The DUF985 domain-containing protein from Microbacterium presents a mixed chemical problem. At this site, nonpolar side chains such as tryptophan, leucine and proline lie among arginines and an acidic loop, so a binder must cover greasy surface while accommodating charges of both signs.

Target sequence: MMEHVNRHPRADEWIERLGLRVLEGESGWWTPAFRSDVEVRTVDGVASPAANAIYYLLDPRRPINAWHWLAADDTHVIVDGGPVEYVVVDSDGVVTSSVVTRETRPMITVPAGSYKALRLVDPAGFALICSVVTPAWTPDRVRIGPPTRIERPAWLDDLTMSELTTGVAGVRRCSGRPAT

Starting minibinder, 75 residues: GWTPEELEARLDEIIEEMEDVIDENDPTPDQLAKMYAYLFGFEQEVLLVARDASEEEMEELRQEAIDKFYEILAQ

The predicted pose of the binder on its target:
């Protein structure tokens, strides 16, 4: 079975220790860690908790966090494992790729209004990430799915876009069901 | 209040019901994305906030979640 061949023992330890759950729609593993009792007002006048945080994990079974957009800053810190590649399309349509590592660059903040996707650099590896969203994440301020109508650099080819959109490596095509 | 085990079991029951709504109504890709975004927020609320909820309050959360899914389907 693919799962027992594509397991990482440290990732499995974290999944058990933290009680991580499958993240539907974006792929990966997660659990909530924190929601602030401090209240702020968003730019559109809505009261919101100042921040929330989750533990988030990529492993060989779920090596990709698929494209999504947030109306809030999303700060990721690698707690264990890595490296992780982040592909970001900012609000001006600028496409960047950054590799985040524990040793040299353990933190990245993806600014509000960006699309992002991320993946393990080594698909046999893992990464435990703490994600802090400011102001706190709400479903009304999220869009799951790929950016559209962007000028893609050559390295962001059709196969890479497909993988980052479905959360599944390889040529297996999305059916329009939860794997999109 | 709820023990951690009781809370997770109740949440899994509600998630199963929400997934049944998805399966029974064949949402478009856009509707499905909105449903999964809502589900993620709902799980956070239950796991972080609803530990001290009464049975009645938990039922209200469940009904609210189901109603939201049908609201999305009506879009």
């Amino acid at each position: 079975m693919m799962e027992h061949v594509n397991r990482h023992p440290r990732a499995d330890e974290w999944i058990e220790r933290l009680g991580l759950r499958v993240l539907e729609g974006e792929s990966g593993w997660w659990t909530p860690a924190f929601r602030s009792d401090v209240e702020v007002r968003t730019v559109d006048g809505v009261a919101s908790p100042a921040a929330n945080a989750i533990y988030y994990l990529l492993d060989p079974r779920r090596p990709i966090n698929a494209w999504h957009w947030l109306a809030a800053d999303d700060t990721h810190v690698i707690v264990d494992g890595g490296p992780v590649e982040y592909v970001v399309v900012d609000s001006d349509g600028v496409v960047t790729s950054s590799v985040v590592t524990r040793e040299t660059r353990p933190m990245i903040t993806v600014p509000a209004g960006s699309y992002k996707a991320l993946r393990l650099v080594d698909p046999a590896g893992f990464a435990l990430i703490c994600s802090v969203v400011t102001p706190a994440w709400t479903p009304d301020r999220v869009r799951i799915g790929p950016p559209t109508r962007i000028e893609r650099p050559a390295w962001l080819d059709d196969l890479t876009m497909s993988e980052l959109t479905t959360g599944v490596a390889g040529v297996r095509r999305c059916s329009g069901r939860p794997a999109t | 209040g709820w023990t951690p085990e009781e809370l997770e079991a109740r949440l899994d029951e509600i998630i199963e019901e929400m997934e049944d709504v998805i399966d029974e109504n064949d949402p478009t890709p856009d509707q499905l994305a909105k449903m999964y975004a809502y589900l993620f927020g709902f799980e956070q609320e239950v796991l972080l906030v609803a530990r001290d909820a009464s049975e009645e309050e938990m039922e209200e959360l469940r009904q609210e979640a189901i109603d939201k899914f049908y609201e999305i389907l009506a879009q």

All structures and effects on binding described here come from computer modelling, not from measurement.

The starting binder makes most of its contacts through helix 2, from Ala33 to Leu48. Its helix 1 adds Asp12 and Glu19, both facing charged target residues.

## Variant 1: positions 40 and 48

Two replacements come together in helix 2, Phe40 to Arg and Leu48 to Met. Phe40 rests against the target's Leu23, Trp30 and Trp137, and Leu48 against its Pro32. The pair is predicted to improve binding and is carried forward.

Arg40 keeps the same neighbours and, in this model, adds a salt bridge to the target's Glu26. Met48 reaches target Phe34 as well as Pro32, while binder Gln44 trades a hydrogen bond with target Asn52 for contact with Pro32. Arginine plausibly suits a nonpolar patch beside an acidic loop, since it has a hydrocarbon stem and a positive tip, but this variant alone cannot divide the credit.

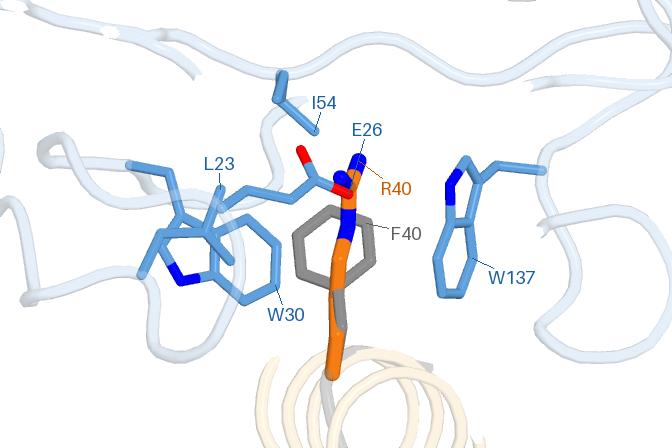
Phe40 to Arg near target Leu23, Glu26, Trp30 and Trp137, with the old side chain gray, the new one orange and target residues blue. Here and below, any dashes link polar atoms that lie close in one sampled model; only those that persist from model to model count as bonds in the text.

## Variant 2: position 19

Glu19 to Leu replaces a helix 1 carboxylate lying close to the target's Glu24. Predicted binding is stronger, and Leu19 joins the best design so far.

Leucine packs against Glu24. It probably helps by removing repulsion between like charges while offering a surface to the glutamate's nonpolar stem.

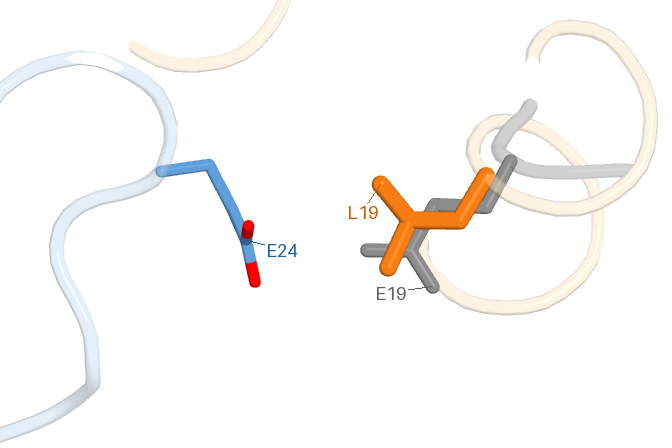
Glu19 to Leu beside target Glu24.

## Variant 3: position 12

Asp12 to Tyr changes a helix 1 residue that forms a salt bridge with the target's Arg21. This is predicted to impair binding severely, so Asp12 stays.

The variant cannot be placed reliably on the target, which leaves the tyrosine's contacts unknown. Loss of the charge pair is a likely cause, and added bulk may contribute.

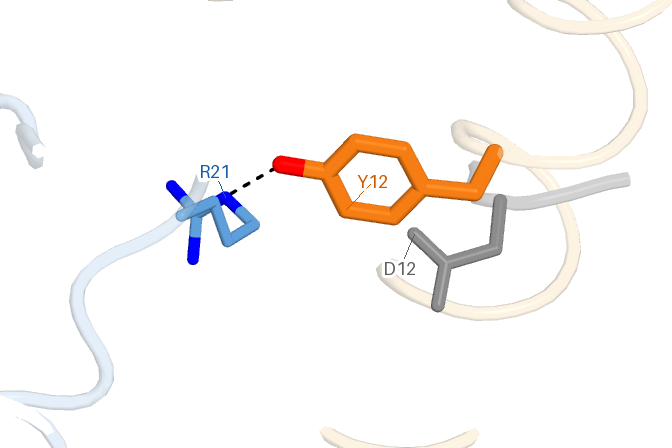
Asp12 to Tyr with target Arg21.

## Variant 4: position 15

Ile15 to Phe enlarges a helix 1 side chain that only grazes the target's Arg21. Predicted binding is weaker, and isoleucine is retained.

The ring lies against Arg21, but binder Glu43 loses both its packing and its salt bridge with that arginine. The new contact seems to displace a more valuable one.

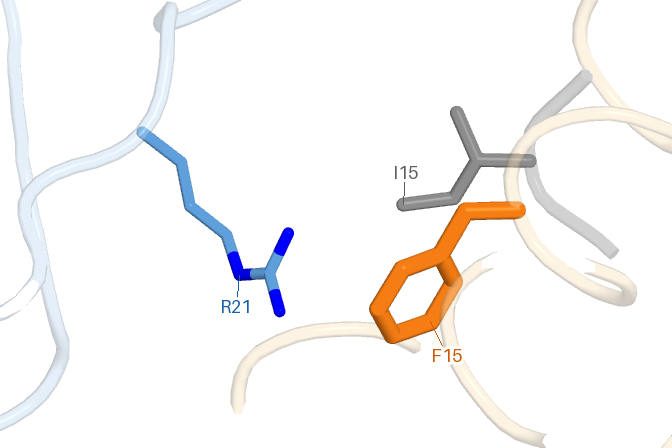
Ile15 to Phe beside target Arg21.

## Variant 5: position 11

Leu11 to Tyr alters another helix 1 residue at the fringe of the target's Arg21. The replacement is predicted to impair binding and is dropped.

Tyrosine finds no consistent partner on the target, and binder Glu43 no longer packs against Arg21. The ring may disturb its surroundings, though the contacts do not establish a cause.

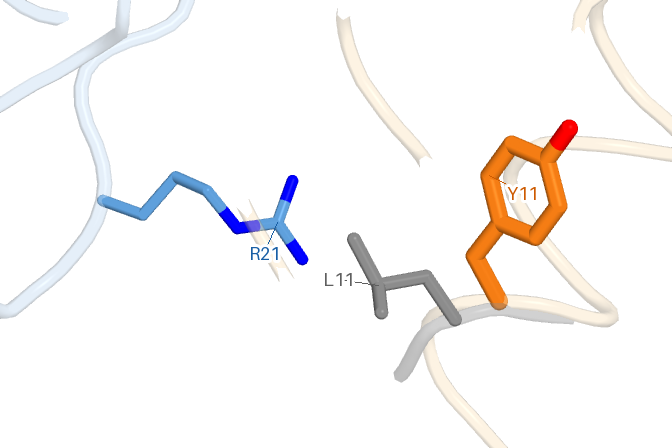
Leu11 to Tyr with target Arg21.

## Variant 6: positions 36 and 40

Tyr36 to His and Arg40 to Glu both fall in helix 2. Tyr36 lies on the target's Glu24 and Gly25, and Arg40 on its Leu23, Trp30 and Trp137. Predicted binding is far weaker than for the best design so far, and neither is kept.

The binder shifts. His36 has no stable contact, while Glu40 leaves the tryptophans, touches target Leu23 and Ile144, and hydrogen-bonds to target Ser27. Other contacts rearrange too, with binder Leu19 losing target Glu24 and binder Ala33 losing Ile144. A negative charge near the acidic loop may be unfavorable, but losing the tyrosine's packing could matter as much.

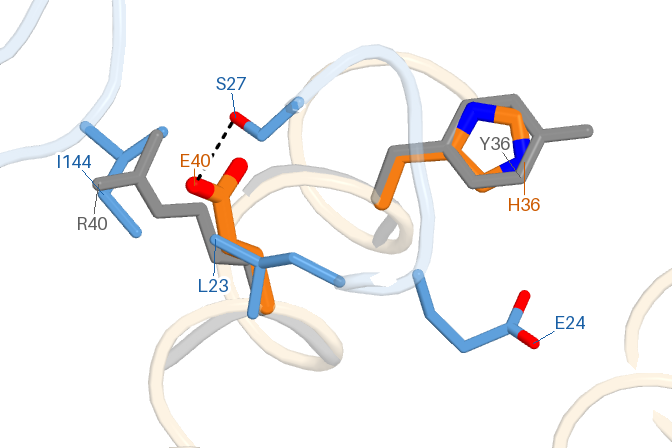
Tyr36 to His and Arg40 to Glu, with the old binder laid onto the new pose, near target Leu23, Glu24, Ser27 and Ile144.

## Variant 7: position 33

Ala33 to Ser adds a hydroxyl to a helix 2 residue that sits against the target's Ile144. It is predicted to improve binding and is carried forward.

Serine preserves the packing and forms a hydrogen bond to the backbone of Ile144. The likely advantage is a polar interaction gained with very little extra volume.

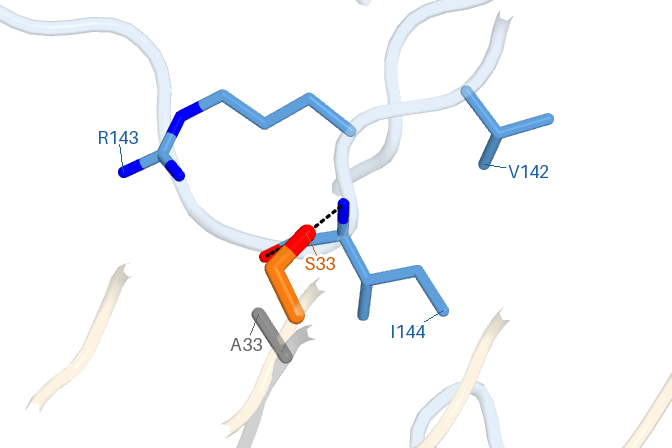
Ala33 to Ser beside target Val142, Arg143 and Ile144.

## Variant 8: position 40

Arg40 to Tyr puts an aromatic ring where helix 2 meets the target's Leu23, Trp30 and Trp137. Predicted binding weakens, so Arg40 remains.

Tyrosine touches the same residues, so the contacts alone do not explain the difference. Positive charge may be what is missed, as it can interact favorably with tryptophan rings and nearby acids.

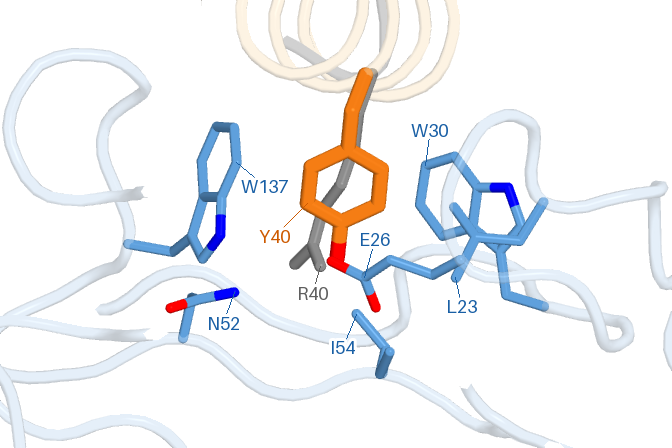
Arg40 to Tyr among target Leu23, Glu26, Trp30 and Trp137.

## Variant 9: position 48

Met48 to Leu restores the starting residue in helix 2, where methionine covers the target's Pro32 and Phe34. Predicted binding is essentially unchanged, and Met48 stays.

Leucine retains only Pro32, so reaching Phe34 appears dispensable. By inference, Arg40 accounts for most of the gain in variant 1.

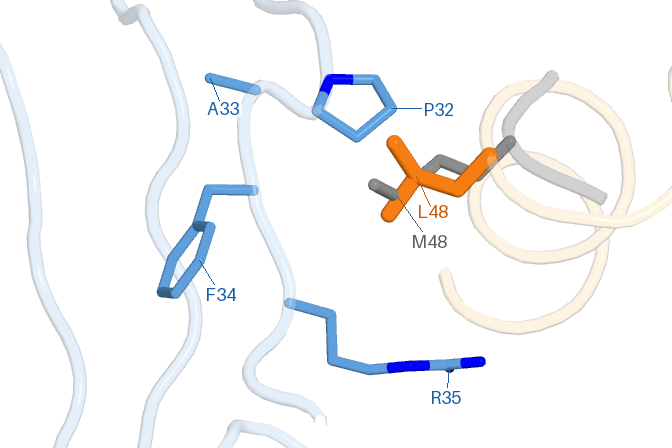
Met48 to Leu beside target Pro32, Ala33, Phe34 and Arg35.

## Variant 10: position 8

Glu8 to Thr removes a helix 1 charge in marginal contact with the target's Arg21. There is no clear effect on predicted binding, and Glu8 is kept.

Threonine is just as peripheral. Merely being near an arginine does not seem to make an acid important.

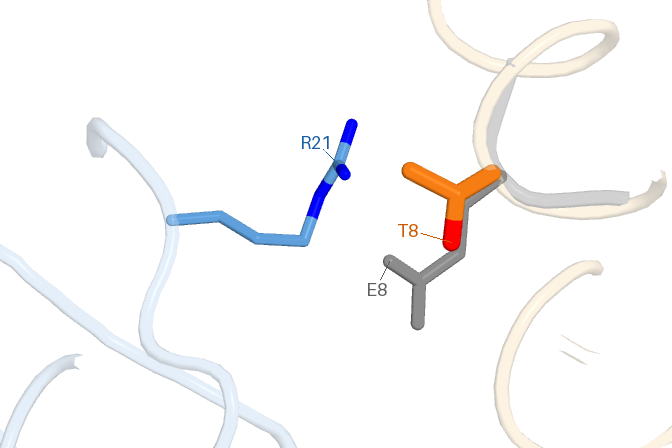
Glu8 to Thr with target Arg21.

## Variant 11: position 15

Ile15 to Val trims the helix 1 side chain that brushes the target's Arg21. Predicted binding holds steady, and Ile15 remains.

Valine also brushes Arg21. Binder Glu43 loses packing against that arginine but keeps the salt bridge, which suggests that the bridge is the more important loss in variant 4.

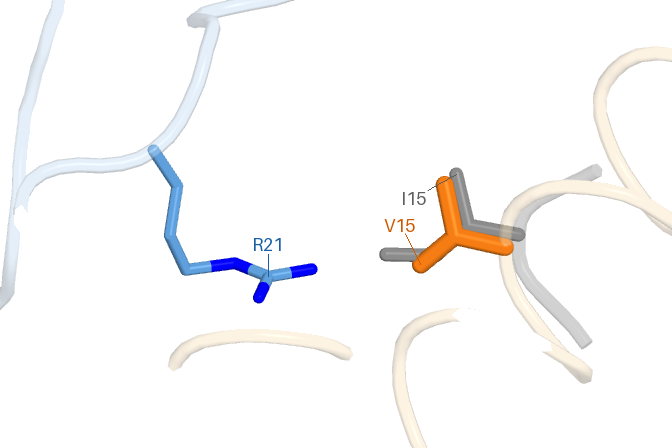
Ile15 to Val beside target Arg21.

## Variant 12: positions 8 and 49

Glu8 to Thr in helix 1 is combined with Val49 to Asp in helix 2. The old residues scarcely reach the target's Arg21 and Arg35, respectively. Together they leave predicted binding about the same, and neither replacement is adopted.

Thr8 stays peripheral. Asp49 forms a salt bridge with Arg35 while binder Glu45 loses its own, so one charge pair probably just substitutes for another.

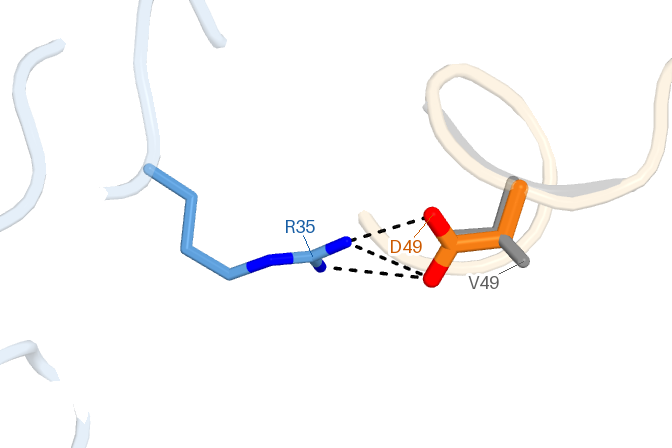
Val49 to Asp beside target Arg35.

## Variant 13: position 23

Asp23 to His replaces a helix 1 residue that packs and forms a salt bridge with the target's Arg177. Predicted binding is comparable, and Asp23 stays.

Histidine makes no lasting target contact. Arg177 lies in a loop, where flexibility and competition from water may limit a salt bridge's worth.

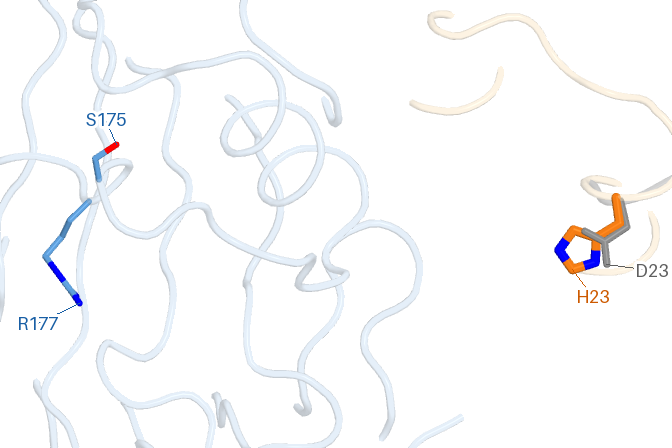
Asp23 to His with target Ser175 and Arg177.

## Variant 14: position 41

Gly41 to Lys adds a long side chain where helix 2 hardly meets the target's Trp137. Predicted binding changes little, so glycine is retained.

Lysine contacts target Pro139 and binder Ala37 gains contact with Trp137, but binder Glu45 loses its salt bridge to target Arg35. These changes may cancel, or each may be minor.

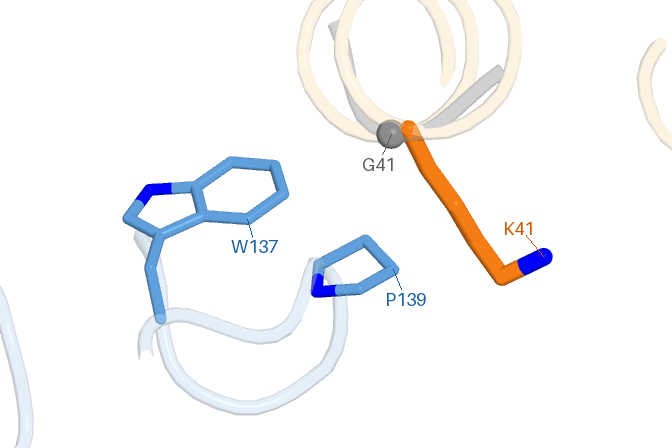
Gly41 to Lys near target Trp137 and Pro139.

## Variant 15: position 38

Tyr38 to Glu exchanges a helix 2 ring that skims the target's Pro139 for an acid. The predicted effect on binding is neutral, and Tyr38 remains.

Glutamate does rest against Pro139, but extra packing there apparently adds little.

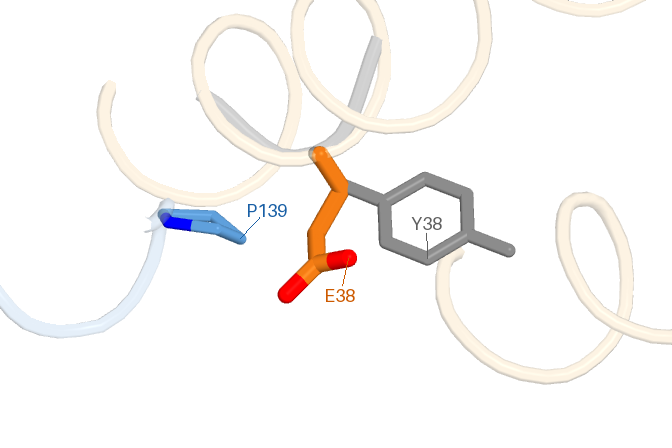
Tyr38 to Glu beside target Pro139.

## Variant 16: position 23

Asp23 to Tyr places a large ring where helix 1 pairs with the target's Arg177. Predicted binding is about level with the best design so far, which keeps Asp23.

Like histidine, tyrosine has no persistent target contact, supporting the inference that this salt bridge is expendable.

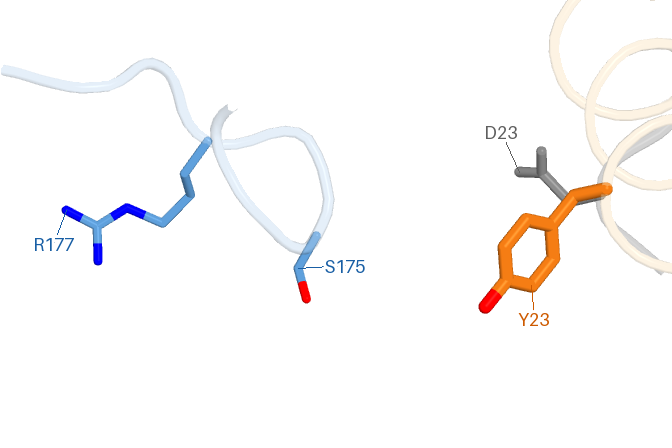
Asp23 to Tyr with target Ser175 and Arg177.

## What this target wants

The best design overall carries Glu19 to Leu, Ala33 to Ser, Phe40 to Arg and Leu48 to Met. Its modelled interface is confident, and its predicted binding is far stronger than that of the starting design.

Final sequence: GWTPEELEARLDEIIEEMLDVIDENDPTPDQLSKMYAYLRGFEQEVLMVARDASEEEMEELRQEAIDKFYEILAQ

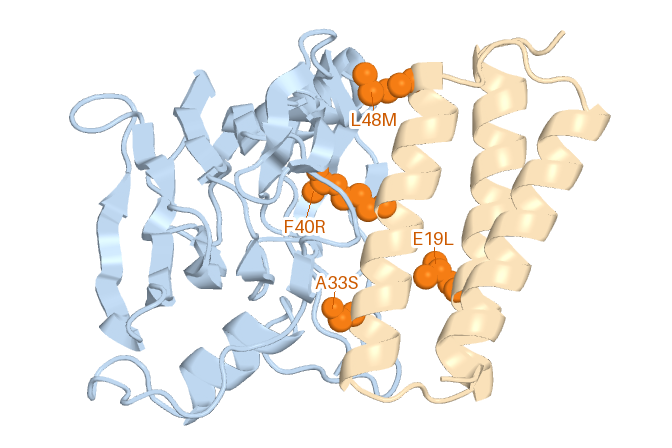
The whole final complex, with the target pale blue, the binder pale orange and side chains that differ from the start as orange spheres.

In helix 2, the predictions favor arginine at position 40 over the target's Leu23, Trp30 and Trp137, and a small hydrogen-bonding residue, serine, at 33 beside the backbone of target Ile144. Binder Tyr36 covers the acidic loop, although its contribution is never isolated. Either leucine or methionine serves at 48 against target Pro32.

In helix 1, they favor nonpolar leucine over an acid at 19, opposite target Glu24. They also favor keeping the target's Arg21 paired with binder Asp12 and, by inference, with Glu43 from helix 2. Binder positions 8, 23, 38, 41 and 49 tolerate the replacements tried, without predicted gain.

The predictions argue against the aromatic replacements tried at binder positions 11, 12 and 15, around target Arg21, and against tyrosine at 40 or the combination of glutamate at 40 with histidine at 36.